# Antibody Fv variants against a NIPSNAP family protein

The target is a NIPSNAP family containing protein from an Actinomycetes bacterium.

Target sequence: MKTTQLRRYEIQPGAMDAFVEWFSGPLVTARTAHGFHPESAFVDSRENLFFWVVSHEGAEDEFLAAEKIYEESAERALAFESYPGTITAKQASIVRPIPV

Starting heavy (HC) and light (LC) variable domains, each numbered sequentially: VH: EVQLQQSGPELVQPGASVKISCKTSGYTYILYIIHWVKQSHGKSLEWIGGIDPEDGHISYKQSFKDKATLTVDKSSSTAYMELNSLTSEDSAVYYCATNSGAYWGQGTLVTVSA VL: DILLTQSPAILSVSPGERVSFSCRASQSIEEYLHWFQQRINGSPRLLIEYATRLASGIPSRFSGSGSGTDFTLTINSVESEDIADYYCQQIYAGPLTFGSGTKLEIK

Modelled complex:
Amino acid sequence: MKTTQLRRYEIQPGAMDAFVEWFSGPLVTARTAHGFHPESAFVDSRENLFFWVVSHEGAEDEFLAAEKIYEESAERALAFESYPGTITAKQASIVRPIPV
Amino acid sequence: EVQLQQSGPELVQPGASVKISCKTSGYTYILYIIHWVKQSHGKSLEWIGGIDPEDGHISYKQSFKDKATLTVDKSSSTAYMELNSLTSEDSAVYYCATNSGAYWGQGTLVTVSA
Amino acid sequence: DILLTQSPAILSVSPGERVSFSCRASQSIEEYLHWFQQRINGSPRLLIEYATRLASGIPSRFSGSGSGTDFTLTINSVESEDIADYYCQQIYAGPLTFGSGTKLEIK
Repeated sequence: MKTTQLRRYEIQPGAMDAFVEWFSGPLVTARTAHGFHPESAFVDSRENLFFWVVSHEGAEDEFLAAEKIYEESAERALAFESYPGTITAKQASIVRPIPV
Repeated sequence: EVQLQQSGPELVQPGASVKISCKTSGYTYILYIIHWVKQSHGKSLEWIGGIDPEDGHISYKQSFKDKATLTVDKSSSTAYMELNSLTSEDSAVYYCATNSGAYWGQGTLVTVSA
Repeated sequence: DILLTQSPAILSVSPGERVSFSCRASQSIEEYLHWFQQRINGSPRLLIEYATRLASGIPSRFSGSGSGTDFTLTINSVESEDIADYYCQQIYAGPLTFGSGTKLEIK
């Protein structure tokens, strides 16, 4: 059983390339060290939106516990040293994937 | 549904400090940047700053950088704004808001008696 | 800081009339503009996001247009419940800024 989260970020205009570079390297490295699996990621260049889907083994309460450990981790702290600070809004939801 | 519940009205003397709370609640995990906004009586809305509770990033309007302090307590899902060295110019309604204004608190009236 | 100039300060119209609110930015903000309604004693309410997108739960008589520096909020048939102050906000660059507002009165 795994839990899946959809994330939607609004990115400051002009900053998407720097954000994507940071996301794809440091952020993904830190997330995967803690058992989080990026499933997909998308850029909407016209609207400066970034979407990504992340999963972790276990039920929702296990996802949240792992996320709390990750948030307090040295791996996350290291990743965020180079964070460009370009997210202006965030939304996240627990979602149920469907076969397609 | 997401709700922002702010602390109640404050009547304070000049020179004092006040700390306003904004508790978020909702049905799903919605990660919010919490923005704070000032509205003086009969005047427009003025952005104070914003805080990202996930990464701790804070931004301030320059004019509020020495006036306001934004913090968050992740465990209680509560954001705080502290206003220091209050003057009558600080008398206003203060709002918290999320997702670029999709959700707003009910406002907290701060009255600084001269 | 990006200045948003709203005009006029007061609009006074009869029920059923079409009304338009103007917001002008001091520099291009592309489509990164929101419109808010604030009724007396109420919190701001999001009407239009990203210049043209009607927010959830907002009646279709509201619409937004414009990009770059010139933006318009339109109510195509004003109702008595529309008595409020209306604000534009830019989210293009920090610090986030609001316009000075336009008051809508019904005669």

All complexes here are modeled, so every structure and binding outcome is a prediction rather than a measurement.

## HC D55S with LC R53S and A93N

Q: What happens when HC D55S, LC R53S and LC A93N remove charges from CDR-H2 and CDR-L2 and add an amide to CDR-L3?

A: The predicted effect is negative. Neither this variant nor the starting design settles into a reliable pose, so no contact can explain the difference. The starting design is kept.

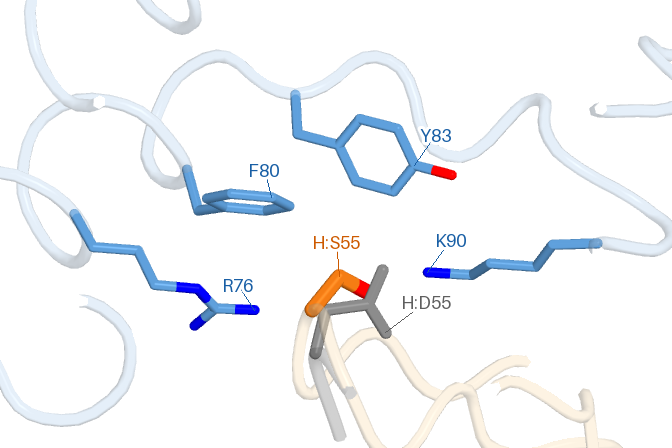
HC D55S is shown near target R76, F80, Y83 and K90, with the old side chain gray, the new one orange and target residues blue, as in all close-ups. Here and below, any dashes link polar atoms that lie close in one sampled model; some don't hold up in repeat predictions, and the text doesn't count them.

## HC E54Q and D55E

Q: How does the starting design respond to HC E54Q and D55E, which neutralize one CDR-H2 acid and lengthen its neighbor?

A: It becomes less likely to bind, by the model. Its placement on the target remains uncertain, leaving the cause open, and both substitutions are dropped.

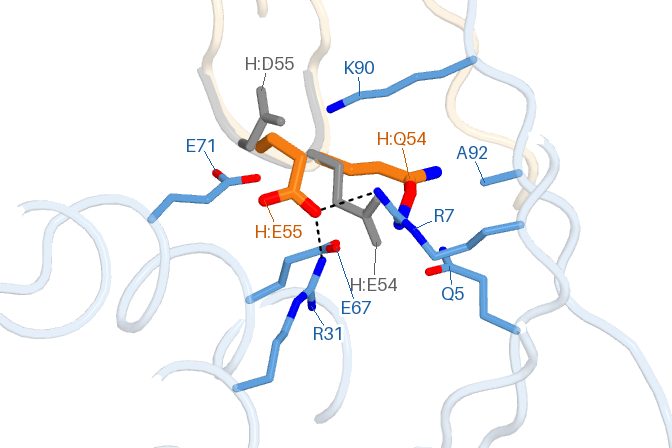
HC E54Q and D55E appear with target R7, E67, E71 and K90, the old binder overlaid on the new pose.

## HC Y29F with LC R53K

Q: What comes of two conservative substitutions, HC Y29F in CDR-H1 and LC R53K in CDR-L2?

A: Together they are predicted to weaken binding. One removes a hydroxyl and the other exchanges positive groups, but without a trustworthy pose neither can be tied to the loss. The starting design stays.

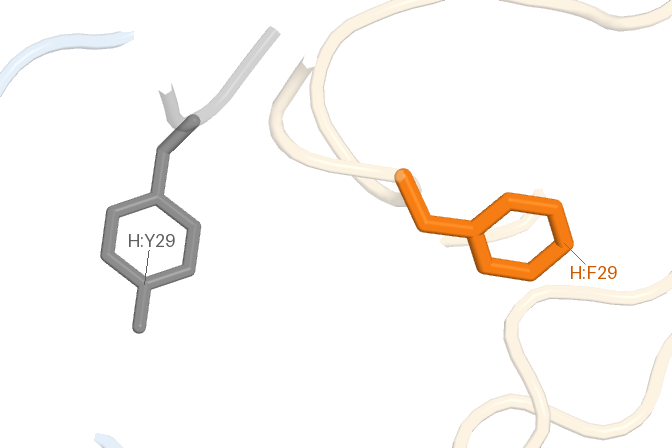
HC Y29F is shown with the old binder overlaid on the new pose and no target residue close enough to draw.

## HC D55N and H57Y with LC G94P

Q: What follows from combining HC D55N and H57Y in CDR-H2 with LC G94P in CDR-L3?

A: The combination is predicted to improve binding, and a definite pose emerges. HC N55 lies against target F80 and makes a backbone hydrogen bond to target R76. HC Y57 rests on target Y83 and G85, while LC P94 just grazes target Q12.

A neutral amide may suit the aromatic F80 better than an acid does, and proline may steady its loop, though the credit cannot be divided. This becomes the best design so far.

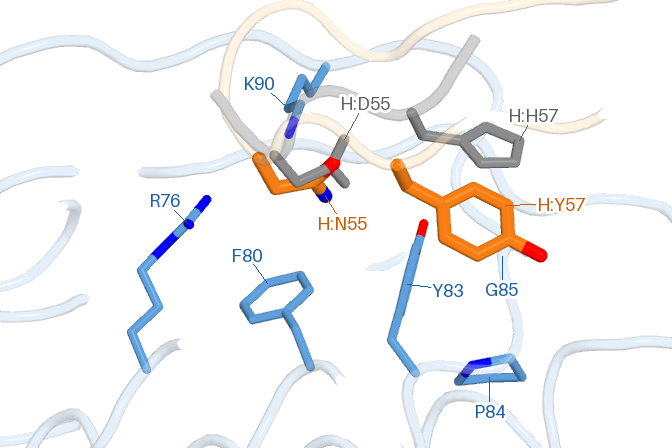
HC D55N and H57Y are shown with target R76, F80, Y83, P84 and G85.

## HC L31V, I34M and S100R with LC Y92W

Q: On this new base, what do HC L31V, I34M and S100R do together with LC Y92W?

A: They are predicted to strengthen binding greatly. In CDR-H3, HC S100 has no lasting contact, whereas R100 reaches target E10 and forms a salt bridge. In CDR-H1, HC L31 touches target K90 and shares a backbone hydrogen bond with it. The smaller V31 gives up that bond but lies along the target strand from K90 through A92.

LC W92 keeps the tyrosine's contact with target P13, though not its backbone hydrogen bond to Q12. HC position 34 stays off the target. Elsewhere, HC Y29 gains target L64 and HC I33 gains K90, while HC I30 leaves Q91 and HC N55 loses its bond to R76.

The charge pair and broader strand packing are plausible reasons for the gain, although neither is tested alone. All four substitutions carry forward.

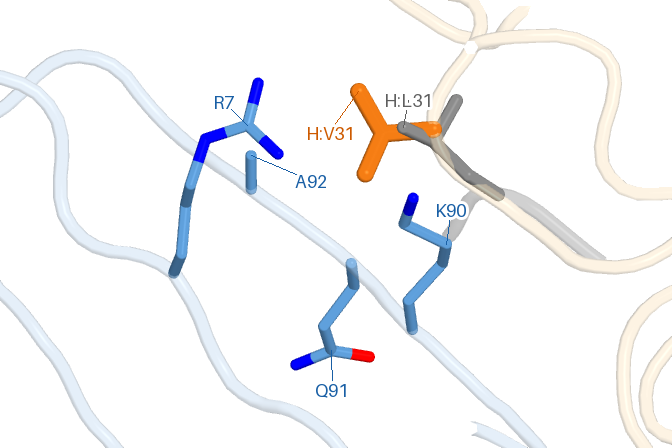
HC L31V is shown beside target R7, K90, Q91 and A92.

## HC Y29K with LC Y32R

Q: What if two tyrosines become positive residues, through HC Y29K and LC Y32R?

A: The variant is far less likely to bind, by the model. HC Y29 hydrogen-bonds to target E60 and nestles against L64 and I94, whereas K29 only brushes A92. In CDR-L1, LC Y32 covers target P13 and hydrogen-bonds to N48. R32 instead leans on target E47 and bonds to the backbone of R46 and E47.

Each tyrosine offers a ring for packing and a polar tip, a pairing that flexible cations probably reproduce poorly. Both tyrosines stay.

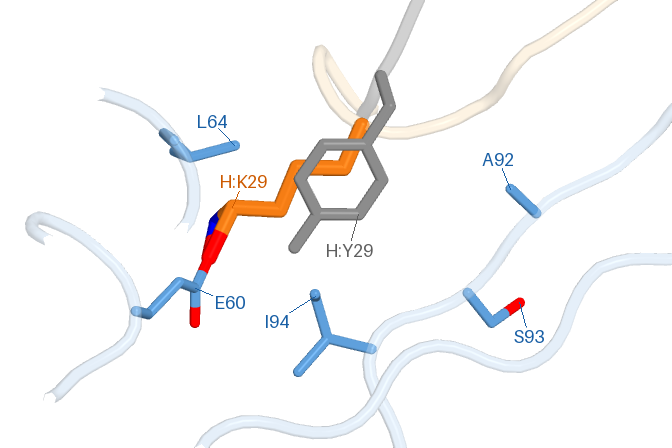
HC Y29K is shown with target E60, L64, A92 and I94.

## HC D52L, E54D and N55T with LC Y32R

Q: How does the design fare when HC D52L, E54D and N55T remodel CDR-H2 alongside LC Y32R?

A: The predicted effect is strongly negative, and the pose changes. In the best design so far, HC D52 forms a salt bridge with target K90, and HC E54 bridges both R7 and K90. In the variant, L52 meets target A77 and D54 pairs with R76. HC T55 trades target F80 for E71, and LC R32 holds no stable contact.

Losing the charge network around K90 may be what displaces the antibody, but the substitutions cannot be judged separately. None is kept.

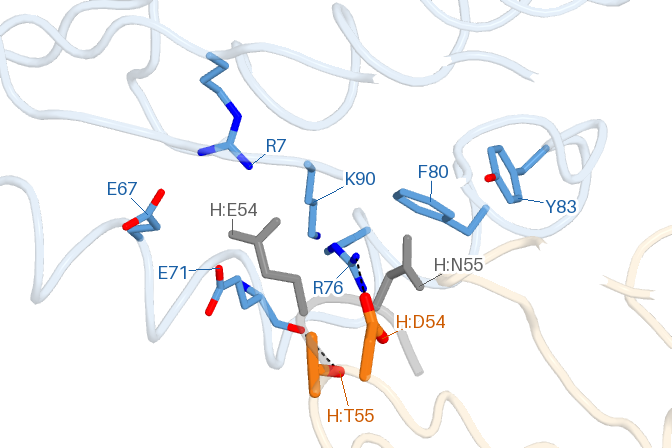
HC E54D and N55T are shown among target R7, E71, R76, F80 and K90.

## HC Y57H

Q: What does HC Y57H do by itself, restoring the original histidine?

A: Predicted binding is essentially unchanged. Histidine rests on target Y83 and G85 just as tyrosine does, which suggests that either flat ring serves here. It also hints that the earlier gain involving H57Y need not come from that substitution. Y57 remains.

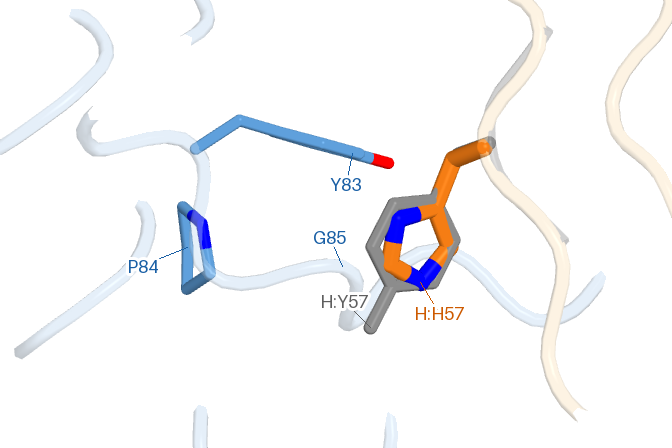
HC Y57H is shown against target Y83, P84 and G85.

## HC Y29F, E54D, N55Q and R100H

Q: Where do HC Y29F, E54D, N55Q and R100H lead, when each keeps some of the old chemistry?

A: The set is predicted to impair binding severely. HC F29 cannot hydrogen-bond to target E60, and it also lets go of L64 and I94. The shorter HC D54 keeps the salt bridge to target K90 but not to R7. HC H100 offers target E10 a hydrogen bond in place of a salt bridge.

HC Q55 does touch target Y83 as well as F80. Along the strand, HC V31 gains a backbone bond to K90 but loses packing against K90 and A92, and HC Y32 replaces HC I33 against A89. Reach and charge probably matter more than family resemblance at some of these positions. The variant is set aside.

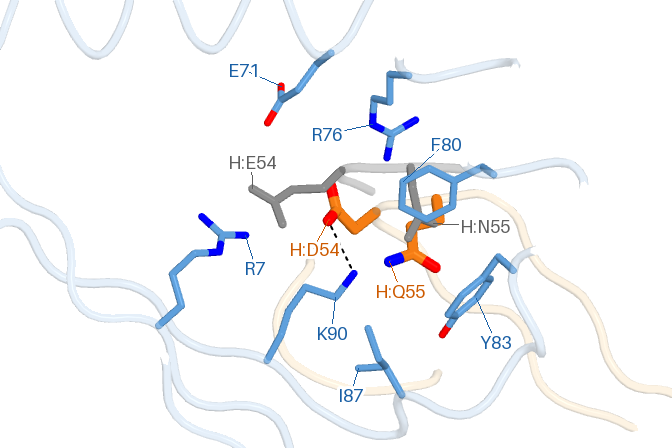
HC E54D and N55Q are shown with target R7, R76, F80, Y83 and K90.

## HC I30T

Q: What is the effect of HC I30T, which puts a smaller, polar side chain in CDR-H1?

A: The variant is more likely to bind, by the model. Neither residue holds a steady contact with the target, so the interface does not explain the gain. Threonine might favor a useful loop shape, but that is conjecture. T30 joins the best design so far.

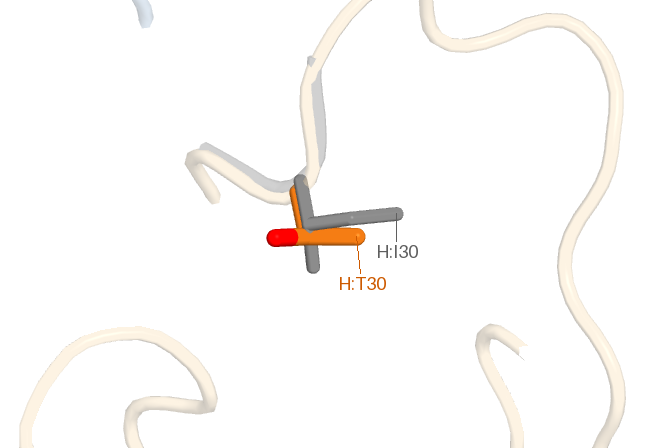
HC I30T is shown with no target residue near enough to draw.

## HC D52F

Q: What happens when HC D52F alone exchanges an acid for an aromatic ring?

A: Binding is predicted to weaken sharply. HC D52 sits against target K90 and pairs with its charge, while F52 lies on target S73, A74 and A77 in a different pose.

This single substitution is the clearest evidence that position 52 helps anchor the antibody. A small acid apparently fits the lysine in a way that hydrophobic bulk cannot, consistent with the earlier D52L variant. D52 stays.

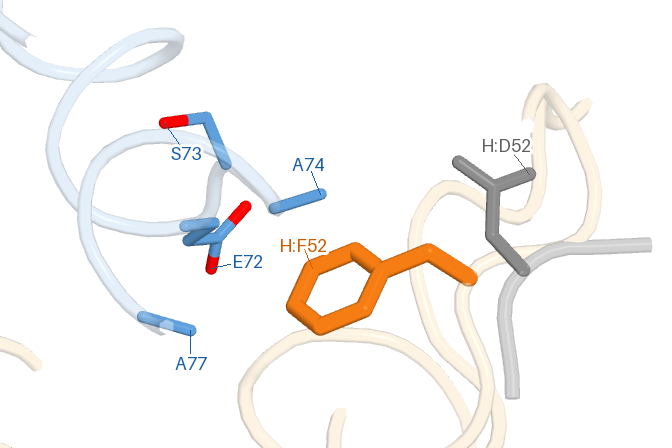
HC D52F is shown with target E72, S73, A74 and A77, the old binder overlaid on the new pose.

## HC H35N with LC L96S

Q: What results from placing smaller polar residues in CDR-H1 and CDR-L3 with HC H35N and LC L96S?

A: The predicted effect is positive. HC H35 only skims target T88, N35 makes no lasting contact, and neither residue at LC position 96 engages the target. The contacts therefore offer little explanation. These positions typically lie near the junction of the two chains, so the benefit may be indirect. Both substitutions carry forward.

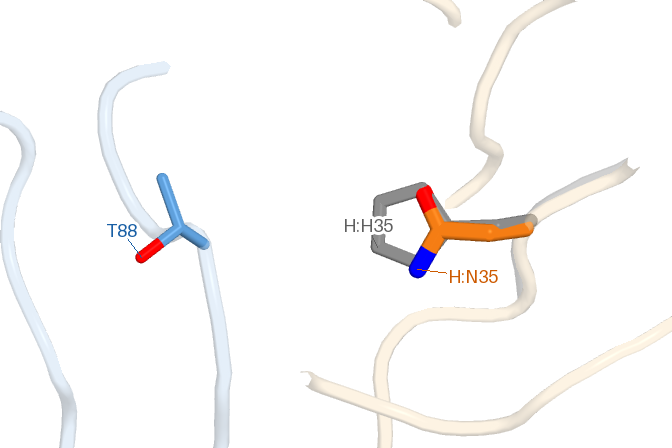
HC H35N is shown near target T88.

## HC V31Y

Q: How does the larger side chain of HC V31Y affect the design?

A: It is predicted to impair binding. HC V31 fits along target K90, Q91 and A92. Y31 keeps A92, reaches R7 and hydrogen-bonds to Q5 and E67, but abandons K90 and Q91. Nearby, HC Y29 loses target I94.

The new hydrogen bonds apparently do not repay the lost packing, suggesting that a compact residue suits this strand. V31 is retained.

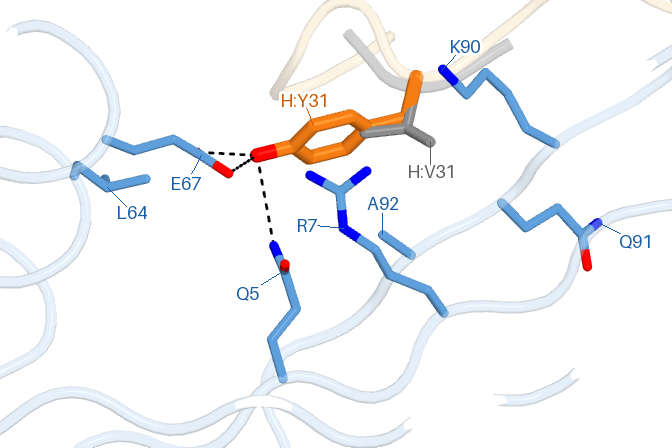
HC V31Y is shown with target Q5, R7, E67, K90, Q91 and A92.

## HC V31D, E54W and Y57M

Q: What does the model make of HC V31D, E54W and Y57M together?

A: The variant is much less likely to bind, by the model, and has no dependable pose. It puts a charge where valine meets the target strand, removes the acid that pairs with target R7 and K90, and replaces the ring on target Y83 and G85.

HC E54 does sit close to the like charges of target E67 and E71, but this variant gives no sign that removing it helps. The best design so far stands.

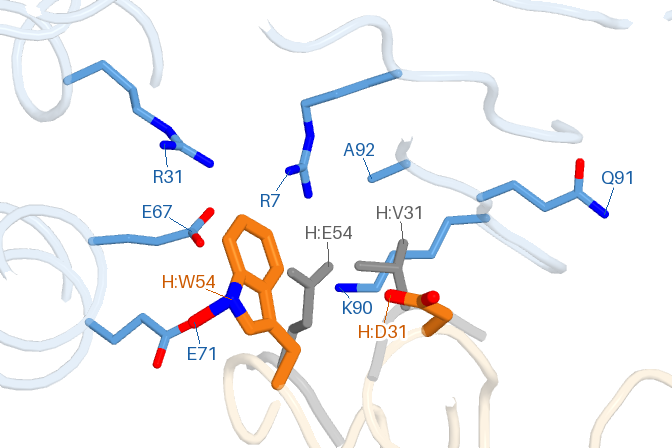
HC E54W and V31D are shown with target R7, E67, E71, K90, Q91 and A92.

## HC V31K and D52Q with LC Y32R and Y50G

Q: What happens when HC V31K and D52Q accompany LC Y32R and Y50G?

A: The predicted effect is heavily negative, and the model cannot place the antibody with confidence. Next to target K90, the variant adds a positive charge and removes an acidic partner. It also discards LC Y32, which contacts target P13 and N48, and LC Y50 in CDR-L2, which rests against and hydrogen-bonds to target E10. Any of these could contribute, and none is adopted.

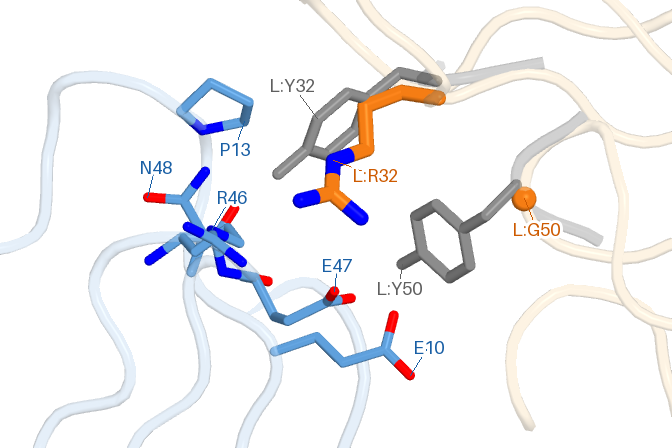
LC Y32R and Y50G are shown with target E10, P13, E47 and N48, the variant overlaid on the earlier design's pose.

## The final design and what the target wants

The best design overall carries HC I30T, L31V, I34M, H35N, D55N, H57Y and S100R, with LC Y92W, G94P and L96S. It has a confidently modeled interface and is far more likely to bind than the start, by the model.

Final sequences: VH: EVQLQQSGPELVQPGASVKISCKTSGYTYTVYIMNWVKQSHGKSLEWIGGIDPENGYISYKQSFKDKATLTVDKSSSTAYMELNSLTSEDSAVYYCATNRGAYWGQGTLVTVSA VL: DILLTQSPAILSVSPGERVSFSCRASQSIEEYLHWFQQRINGSPRLLIEYATRLASGIPSRFSGSGSGTDFTLTINSVESEDIADYYCQQIWAPPSTFGSGTKLEIK

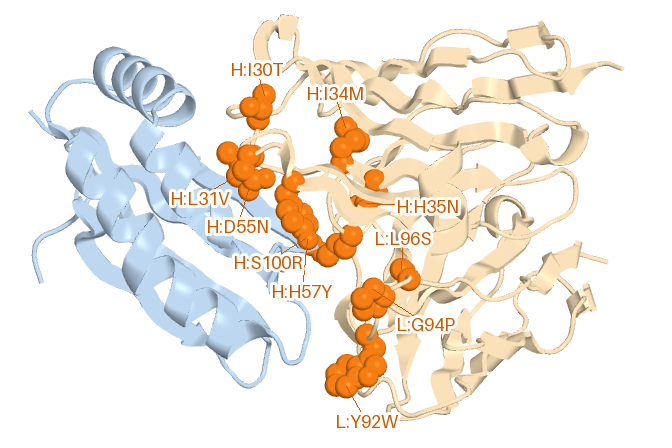
The final complex shows the target in pale blue and the binder in pale orange, with side chains that differ from the start as orange spheres.

The predictions favor matching the target's charges. Target K90 takes a short acid at HC 52, the best-supported requirement, and a glutamate at HC 54 that also reaches R7. Target E10 pairs with HC R100 and hydrogen-bonds to LC Y50. Further salt bridges join HC framework K74 to target E71 and LC R53 to target E47, though neither is tested alone.

Along the target strand from I87 to A92, the model favors compact hydrophobic residues, HC V31 and I33, while HC N99 bonds to the K90 backbone. Tyrosine suits HC 29, against target E60, L64 and I94, and LC 32, against P13 and N48. HC N55 meets target F80, and either tyrosine or histidine at HC 57 covers Y83 and G85. LC W92 and P94 lie on target P13 and Q12, with W92 making a backbone hydrogen bond to Q12. Small polar residues are favored at HC 30 and, as a pair, at HC 35 and LC 96.

The predictions argue against aromatic bulk at HC 31 or 52. With less certainty, because the evidence comes from combinations, they also discourage charging HC 31, shortening or neutralizing HC E54, and replacing HC Y29, HC R100, LC Y32 or LC Y50.